User: How does a small protein grip a site made mostly of loops, where charged side chains sit beside aromatic and aliphatic ones? The target is an oomycete NADH:flavin oxidoreductase/NADH oxidase N-terminal domain-containing protein, and the binder has 65 residues.

Target: MASKMLKLFSPLTLGGKRSPIQLQHRVIMAPLTRLRTGEQGVPTDLVTEYYSQRTTPGGLLIAEATNISPTARGYYGSPGLYTREQVQGWRKVTDAVHAKEGKIFVQLWHSGRVGHSMNQPNGEHPVSSSTIQLDDGVSSPVTRDGVRRSYSVPRALETHEISGIVADYKRAAEYAIEAGFDGVELHGANGYLLEQFLCDSVNNRTDAYGGSIENRARLTLETLQAVLSSLDSSQVAIRVSPFGNTFGCTDSTPAETYSYLIKQLKPLDLAYLHIVEPRGLHPTVQNVPEGGTTTFTRALYDGVLMTSSGYDRAEGVKVTESGLADCVAFGRSFISNPDLVRRLELDAPWNDYDYQTFYPNPTLPESAGYTDYPALELKARL

Starting binder: MVEELNKKLDEAESYNLYLFPDDYPDYILELKLRNGEYEYYAVKYKKDEDGKIVIEDYEPNKKRR

Backbone model:
């Protein structure tokens, strides 16, 4: 009764033209980087178990950021969608999710400057919109030898190379459908490649991909159009992080930049627009508009809006009841609670998560902090 | 306390500090203690005049091992 009365637990029809996806509830698993696929980036049986444990009928999972190409990799152990072996590994995951009547999208990823040459083919420099090195005073992602290192100085993409990046996104999206995903989410958030072009703190280009807001948004929009040329709009989404500063991506006029981008997304009839709230212990966020990022976005976007970043149950209920967002993606709470949807419905306590196993810990079994979180035990008469 | 954690940081064999950007972005401090054991914290930090990391606030790992 209570779950049927709350929007968070009620059905949602996603956007799109041909085959809008029907969800039975609005509790979404956020994409979460877990780095458990080794050198080859091929999902294993353990990865299948992880996503299967979190599947509910009519629920949506968004699989972790997945590399569109070998050069897109910033993090050792991240999965890919550019080889047959990777497609087959993901097929096992999507089959297991569909066997439980779940839906699953995959986040398509190019890390750009967020990486190190040791994680690149032939030790080449990571690529970005410019040569501006990420120097945030923190370590880089784990490299293949298990040592964290400072981020590499990136190479600026030549103008003629950009069409190759767009083609890589399109091919990865086609591979995602072949792998059985219900759709794709472009990773336009959290300081990765698309945001490195969008934000003028990184993009100092003087060609058609730099300078004006229109030019800086061009890679994102061309990539969306290329993916939409192969996939129906019901299979395509994007995530953005307006007003954030993750990995040094900031913008001199963020309200204007994100207003332009969101307005350009509106006519595409996407499955959803996914935003990251600029929350947490980050340094001061940039000029967040009155009412917050979700309010700002809702005013500009009338499609299906997914919000995220540190929501608890009360916030998730409130944001959906008011219509401010249509659904909520939960991240680390889904790491520690394979049955999070049930726990939310019952207003049950959550398991604590464990920082040491967000990424692999070589001193622990591979299943530790990954597939070994307990589900809520319902009392049985024994 | 913060002072105790900064002392541990100064005395540690090594440390890593990295951003976990997914969901609720946190800087995670991984300490390798001189006895070979690891400790983990979510931290707020700054750099002092010499570029040294100084912890301003922290949350210990909720599920310890």
């Amino acid at each position: 009764m209570a779950s049927k009365m709350l929007k968070l637990f009620s059905p949602l029809t996603l956007g799109g033209k041909r085959s809008p996806i029907q969800l039975q509830h609005r509790v979404i698993m956020a994409p979460l980087t877990r780095l458990r696929t080794g050198e080859q980036g091929v999902p294993t049986d353990l990865v299948t178990e992880y996503y299967s444990q979190r599947t509910t009928p009519g629920g949506l999972l968004i699989a972790e950021a997945t590399n569109i190409s070998p050069t897109a990799r910033g993090y050792y152990g991240s999965p890919g969608l550019y080889t047959r072996e990777q497609v087959q590994g993901w097929r096992k995951v999507t089959d297991a999710v569909h066997a439980k009547e779940g839906k699953i999208f995959v986040q398509l990823w190019h890390s750009g400057r967020v990486g190190h040459s040791m994680n690149q083919p032939n030790g080449e420099h990571p690529v970005s919109s410019s040569t501006i090195q990420l120097d945030d005073g923190v370590s880089s992602p784990v490299t293949r030898d298990g040592v964290r290192r400072s981020y590499s100085v990136p190479r600026a993409l030549e103008t003629h190379e950009i069409s190759g990046i767009v083609a890589d996104y399109k091919r990865a999206a086609e591979y995602a459908i072949e792998a059985g995903f219900d759709g794709v989410e472009l990773h336009g958030a959290n300081g990765y490649l698309l945001e490195q072009f969008l934000c003028d703190s990184v993009n100092n280009r003087t060609d058609a991909y730099g300078g004006s807001i229109e030019n800086r948004a061009r890679l994102t929009l061309e990539t969306l159009q290329a993916v939409l040329s192969s996939l129906d709009s019901s299979q395509v989404a994007i995530r953005v992080s307006p007003f954030g500063n993750t990995f040094g991506c900031t913008d001199s006029t963020p309200a204007e930049t994100y207003s332009y981008l969101i307005k350009q997304l509106k006519p595409l009839d996407l499955a959803y627009l996914h935003i990251v709230e600029p929350r947490g212990l980050h340094p001061t966020v940039q000029n967040v508009p009155e009412g917050g990022t979700t309010t700002f976005t809702r005013a500009l976007y009338d499609g299906v809006l997914m919000t995220s970043s540190g929501y608890d149950r009360a916030e998730g209920v409130k944001v959906t009841e008011s219509g401010l967002a249509d659904c909520v993606a939960f991240g680390r709470s889904f790491i520690s609670n394979p049955d999070l949807v049930r726990r939310l419905e019952l207003d049950a306590p959550w398991n604590d998560y464990d920082y040491q196993t967000f990424y692999p810990n070589p001193t622990l079994p591979e299943s530790a902090g990954y597939t070994d979180y307990p589900a809520l035990e319902l009392k049985a008469r024994l | 306390m913060v002072e105790e954690l900064n002392k541990k940081l100064d005395e540690a064999e090594s440390y890593n500090l990295y951003l976990f950007p997914d969901d609720y972005p946190d800087y995670i401090l991984e300490l390798k203690l001189r006895n070979g054991e690891y400790e983990y914290y979510a931290v707020k930090y700054k750099k002092d005049e010499d570029g040294k990391i100084v912890i301003e606030d922290y949350e210990p790992n909720k599920k310890r091992r």

Advisor: It has to cover nonpolar surfaces while finding partners for the polar groups it buries. All structures and binding effects here are computed, not measured. Each step makes substitutions in the template, the best binder so far, and is judged against it.

User: Would you keep A42G or drop it?

Advisor: Keep it; predicted binding improves, so it joins the template. Ala42, on the binder's third strand, rests against target Tyr355, whereas glycine only grazes Tyr355 and Leu281. Elsewhere, binder Leu19 gains a backbone hydrogen bond to target Tyr359, and binder Phe20 reaches target Leu32 and Ile335. Removing the methyl may let the binder settle differently.

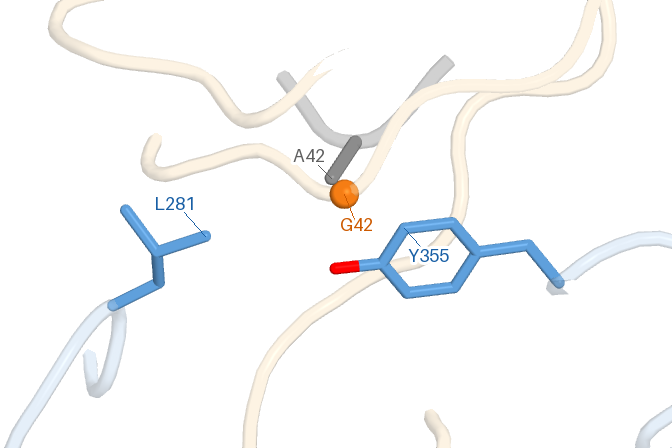
A42G beside target Leu281 and Tyr355, with the old side chain gray, the new one orange and target residues blue. These views use one predicted model apiece and draw its polar contacts as dashes; the description keeps to bonds found in a majority of the models.

User: Any binding benefit from Y58W?

Advisor: None; it is a predicted liability. Either ring at this fourth-strand position only brushes target Leu281, while binder Tyr24 and Tyr27 lose touch with target Ser309 and Pro283, respectively. The cost may be indirect.

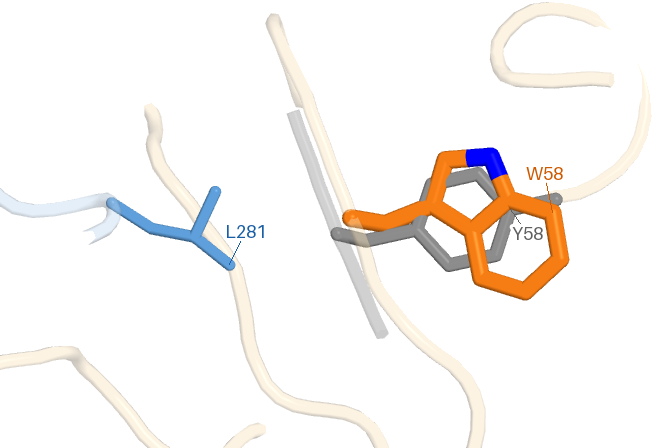
Y58W with target Leu281.

User: State how Y24R alters the interaction with the target.

Advisor: The predicted interaction is about the same, and the template stands. Like tyrosine, arginine in this binder loop lies along target Gly280, Ser309, Gly310 and Arg332. Its backbone gains a hydrogen bond to Arg332, but it brings like charges together, so the effects may cancel.

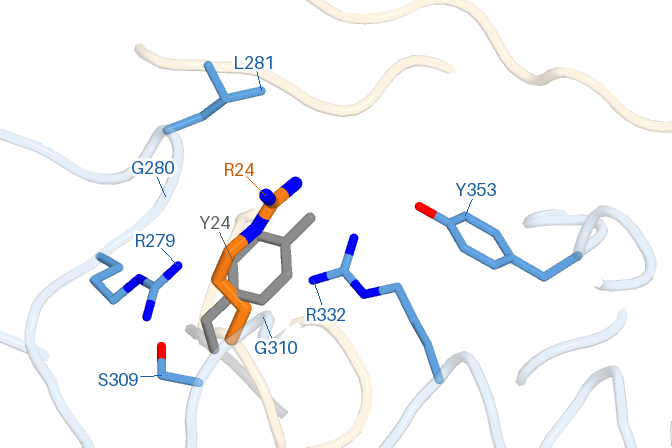
Y24R among target Gly280, Ser309, Gly310 and Arg332.

User: Keep or drop Y40R/K44Y/Y45G?

Advisor: Drop it; modelled binding suffers. On the binder's third strand, Arg40 adds hydrogen bonds to the target backbone at Gln356, Tyr359 and Pro360. But position 44 leaves target Leu281 and Pro283, and position 45 trades target Val138 for a backbone hydrogen bond to His282. The pose shifts, and the new bonds apparently cannot repay the lost packing.

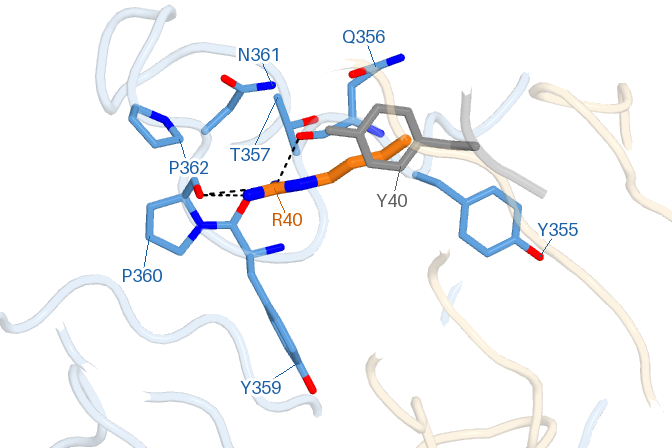
Y40R near target Tyr355, Gln356, Tyr359 and Asn361.

User: Does D23E/Y41F/D57A bring any benefit?

Advisor: No, it is predicted to hurt. Binder Asp23 forms a salt bridge with target Arg332; the longer glutamate keeps backbone hydrogen bonds there but loses the bridge. Binder position 57 lets go of target Leu281, and position 41 stays marginal. Either loss could matter.

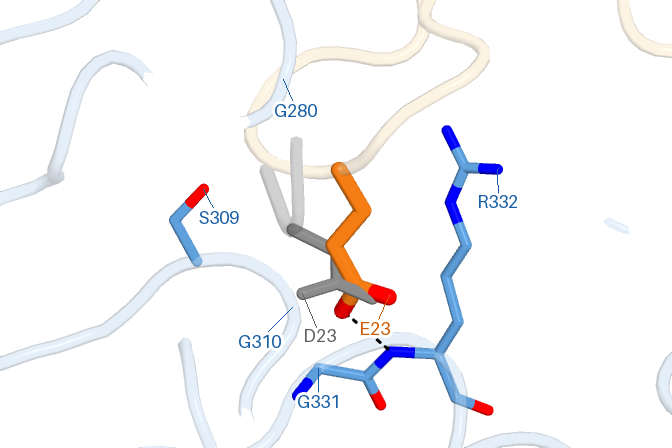
D23E near target Gly310, Gly331 and Arg332, with the old binder laid onto the new pose.

User: How does Y24D/D26F/N61D alter the interaction?

Advisor: It diminishes the predicted interaction. Binder Asp24 gains a salt bridge to target Arg332, while Phe26 gives one up and meets target Tyr355. In another binder loop, Asn61 hydrogen-bonded to target Asp354, and Asp61 now sets a like charge beside it. Repulsion is plausible, though no substitution is isolated.

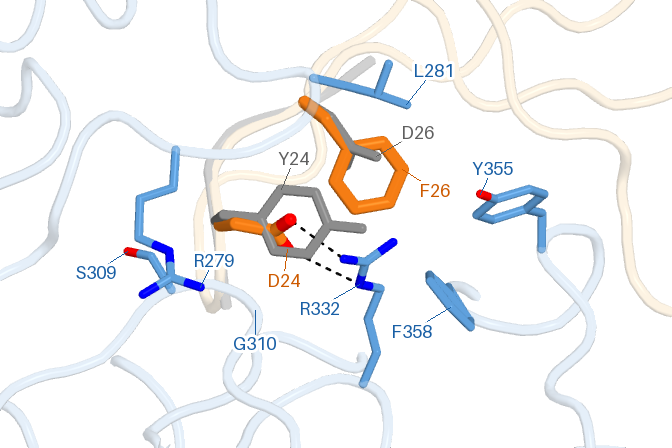
Y24D/D26F around target Leu281, Ser309, Arg332 and Tyr355.

User: Would you keep F20Y?

Advisor: No; computed binding suffers. Phe20, in a binder loop, nestles among target Leu32, Ile335, Phe358 and Tyr359. Tyrosine hydrogen-bonds to the backbone of target Thr33 but loses Leu32 and Ile335. A hydroxyl seems a poor fit for this greasy pocket, even with a partner.

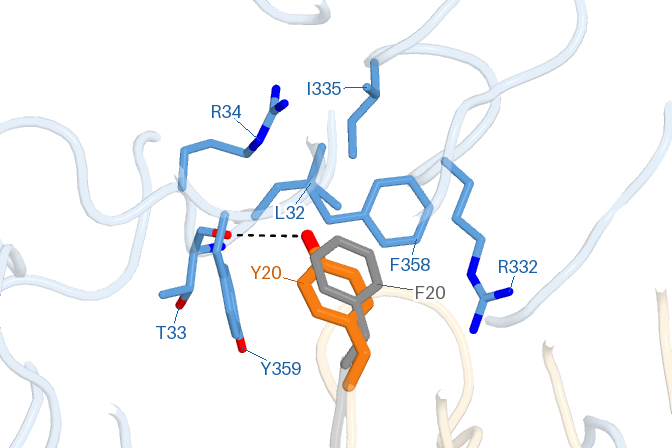
F20Y among target Leu32, Thr33, Ile335, Phe358 and Tyr359.

User: Any benefit from D26L/I28A/K44Q?

Advisor: None; it is a large predicted liability. In the binder, Leu26 cannot keep the salt bridge to target Arg332, Ala28 hardly reaches target Tyr355, which isoleucine covered, and Gln44 withdraws from target Leu281 and Pro283. Losing charge pairing and packing together probably explains the size of the drop.

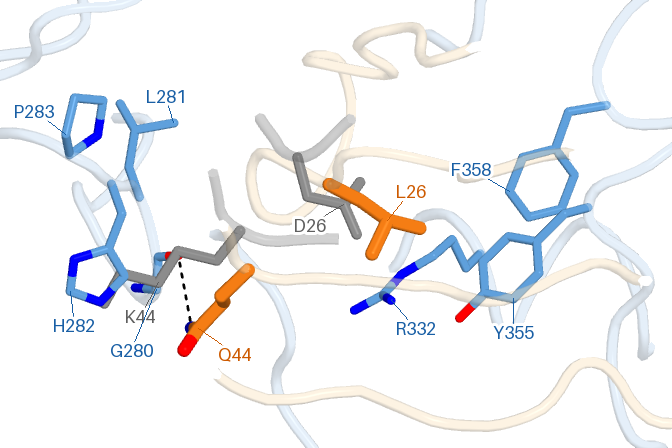
D26L/K44Q near target Leu281, His282, Pro283 and Arg332.

User: State what K47S/Y58F/K63Q does to the interaction.

Advisor: The modelled interaction is diminished. Binder positions 47 and 58 lose faint contacts with the target's Asp135 loop and Leu281, respectively, while Gln63 still touches target Asp354. These small changes explain little, although removing lysines near aspartates may cost electrostatic attraction.

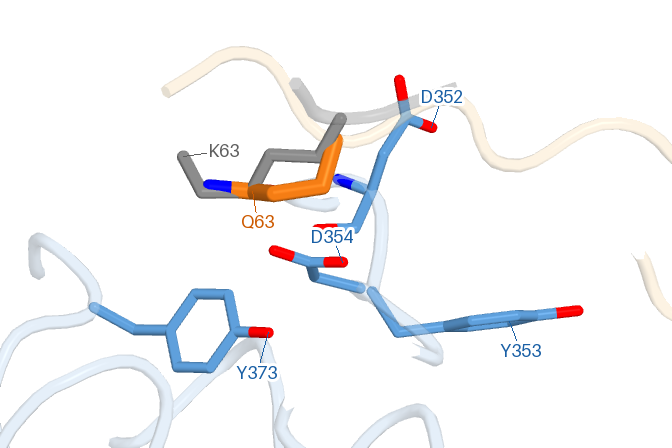
K63Q near target Asp352 and Asp354.

User: Keep or drop Y24Q/G42A/K44R?

Advisor: Keep it; predicted binding improves, making this the template. Binder Gln24 covers less of the target than tyrosine did, but hydrogen-bonds to Arg332 without adding charge. Ala42 returns to target Tyr355, and Arg44 meets target Thr284 in place of Leu281 and Pro283. Binder Phe20 also moves toward target Arg332 and Tyr355. The credit belongs to the set, especially as glycine previously beat alanine at 42.

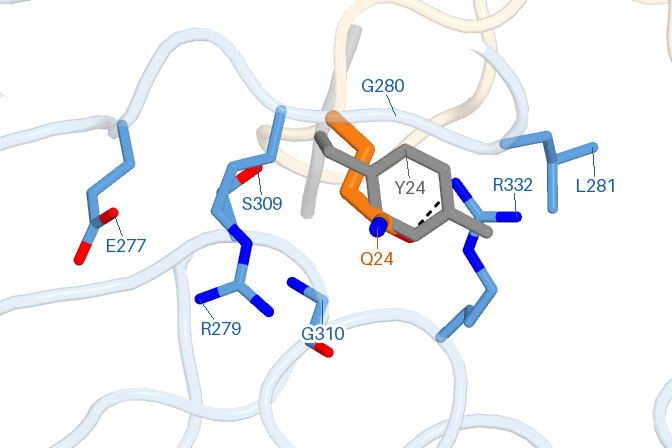
Y24Q among target Arg279, Ser309, Gly310 and Arg332.

User: Is there a benefit from D26F alone?

Advisor: No, it is a predicted liability. In this template, binder Asp26 pairs with target Arg332 and hydrogen-bonds to the backbone of target Leu281. Phenylalanine lies against Arg332 and Tyr355 but can make neither bond. This suggests that removing the carboxylate also contributed in both earlier variants lacking it.

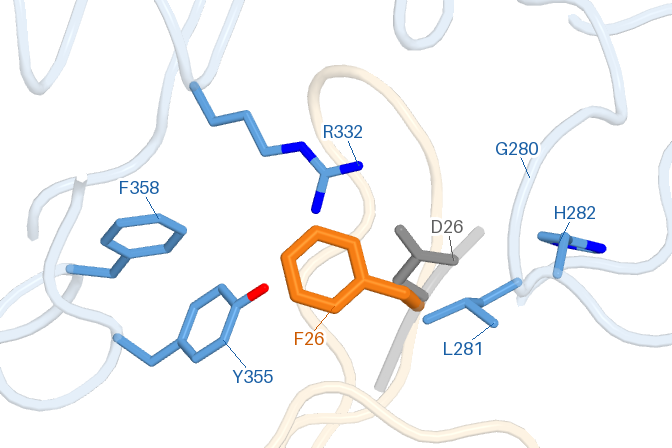
D26F near target Leu281, Arg332 and Tyr355.

User: How does A42N change the interaction?

Advisor: The predicted interaction is greatly diminished. Asparagine keeps target Tyr355 and adds Leu281, yet binder Leu19 loses target Thr246 and its backbone hydrogen bond to Tyr359. A larger, polar group between nonpolar side chains may pry at the neighboring interface.

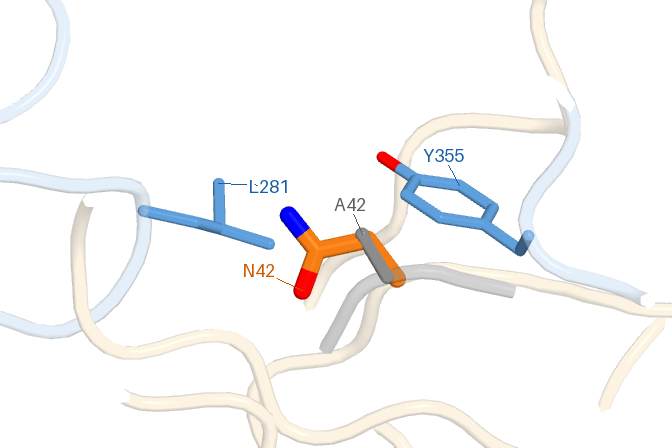
A42N with target Leu281 and Tyr355.

User: Would you keep or drop R44F/K62Y/R65N?

Advisor: Drop it; modelled binding suffers badly. Binder position 44 exchanges target Thr284 for His282. Near the binder's end, Tyr62 still touches target Asp352, and position 65 loses a glancing contact with target Asp354 and Gln356. Each substitution removes a positive charge, so weaker attraction to those aspartates may contribute.

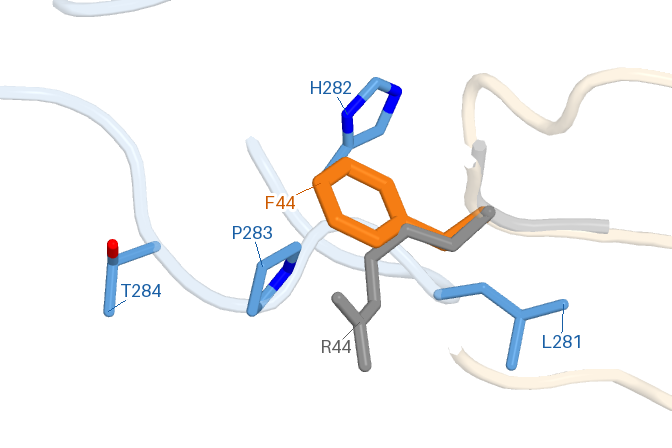
R44F beside target His282, Pro283 and Thr284.

User: Any benefit from A42P/K47A/I53L?

Advisor: None; the predicted penalty is large. Binder Ala47 loses lysine's salt bridge and hydrogen bond to target Asp135. Pro42 still touches target Tyr355 but may distort its strand, and Leu53 reaches target Val138. The pose shifts, and the backbone pairing of binder Leu17 with target Ser139 breaks. The causes cannot be separated.

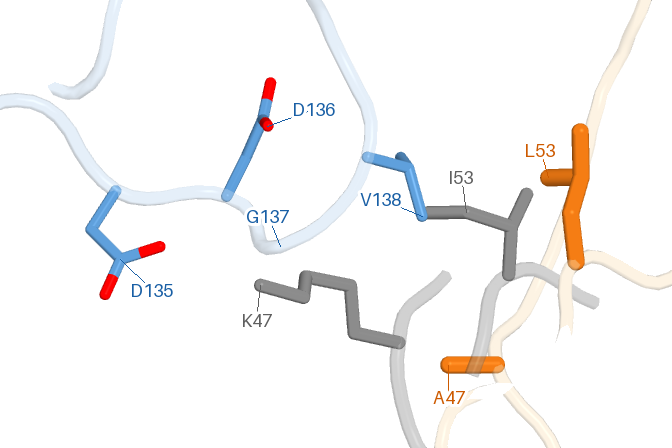
K47A/I53L beside target Asp135, Asp136, Gly137 and Val138.

User: State how Y18P/P21K/D23V alters the interaction.

Advisor: It is greatly diminished in the prediction, and the variant has no reliable placement, so its contacts are unknown. In the template, binder Tyr18 lies against target Arg148 and Tyr359, Pro21 fits among target Thr33, Ile335, Phe358 and Tyr359, and Asp23 pairs with target Arg239. The substitutions plausibly disrupt a strand, put charge in a nonpolar pocket and remove an ion pair all at once.

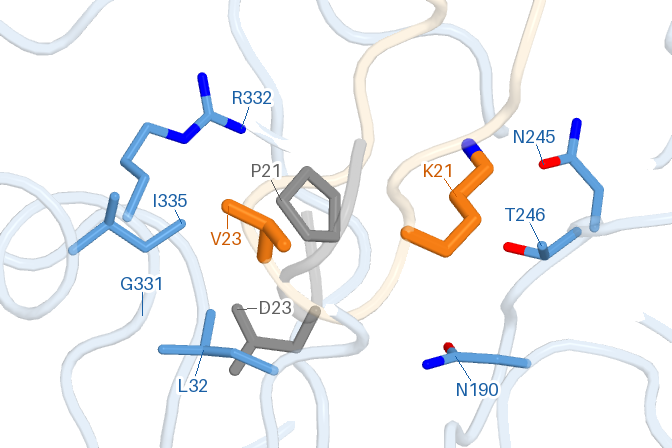
D23V/P21K near target Leu32, Asn190, Arg332 and Ile335, with the variant laid onto the earlier design's pose.

User: Which design comes out best overall?

Advisor: The one from the Y24Q/G42A/K44R step. With position 42 back to alanine, it differs from the start only by Y24Q/K44R. Its predicted binding is far better than the start's, and its interface is modelled with confidence.

Final binder: MVEELNKKLDEAESYNLYLFPDDQPDYILELKLRNGEYEYYAVRYKKDEDGKIVIEDYEPNKKRR

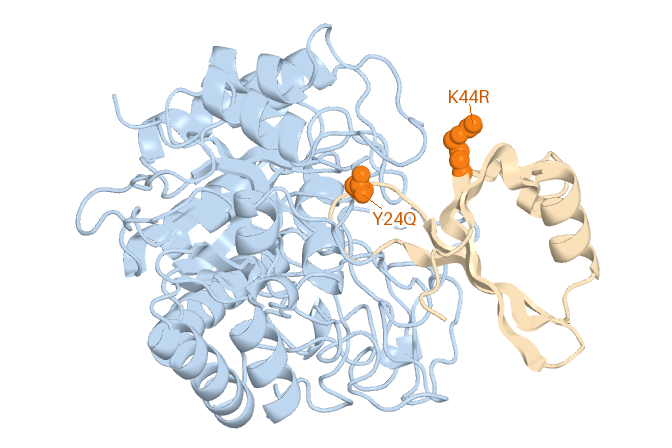
The whole final complex, with the target pale blue, the binder pale orange and side chains that differ from the start as orange spheres.

User: What does this target want from a binder?

Advisor: The predictions favor a binder loop that is nonpolar at one end and acidic at the other. Phe20 and Pro21 cover the target surface around Ile335, Tyr355, Phe358 and Tyr359. Asp22 and Asp26 pair with target Arg332, and Asp23 with target Arg239. Position 24 tolerates more variety, with glutamine in the best design.

Around that loop, the modelled interface relies on the binder's first strand, with Leu17 bonded to the backbone of target Ser139, Tyr18 against target Arg148 and Leu19 against target Phe247. Binder Lys47 pairs with target Asp135, Asn61 hydrogen-bonds to target Asp354, and Arg44 meets target Thr284, though their individual worth is untested. Position 42, facing target Tyr355, does best with glycine or alanine.

The predictions disfavor a hydroxyl on binder Phe20, a nonpolar replacement for Asp26, asparagine at 42 and tryptophan at 58. Less certainly, since these changes came in groups, they argue against prolines in the binder's strands and against removing positive charges near the target's aspartates.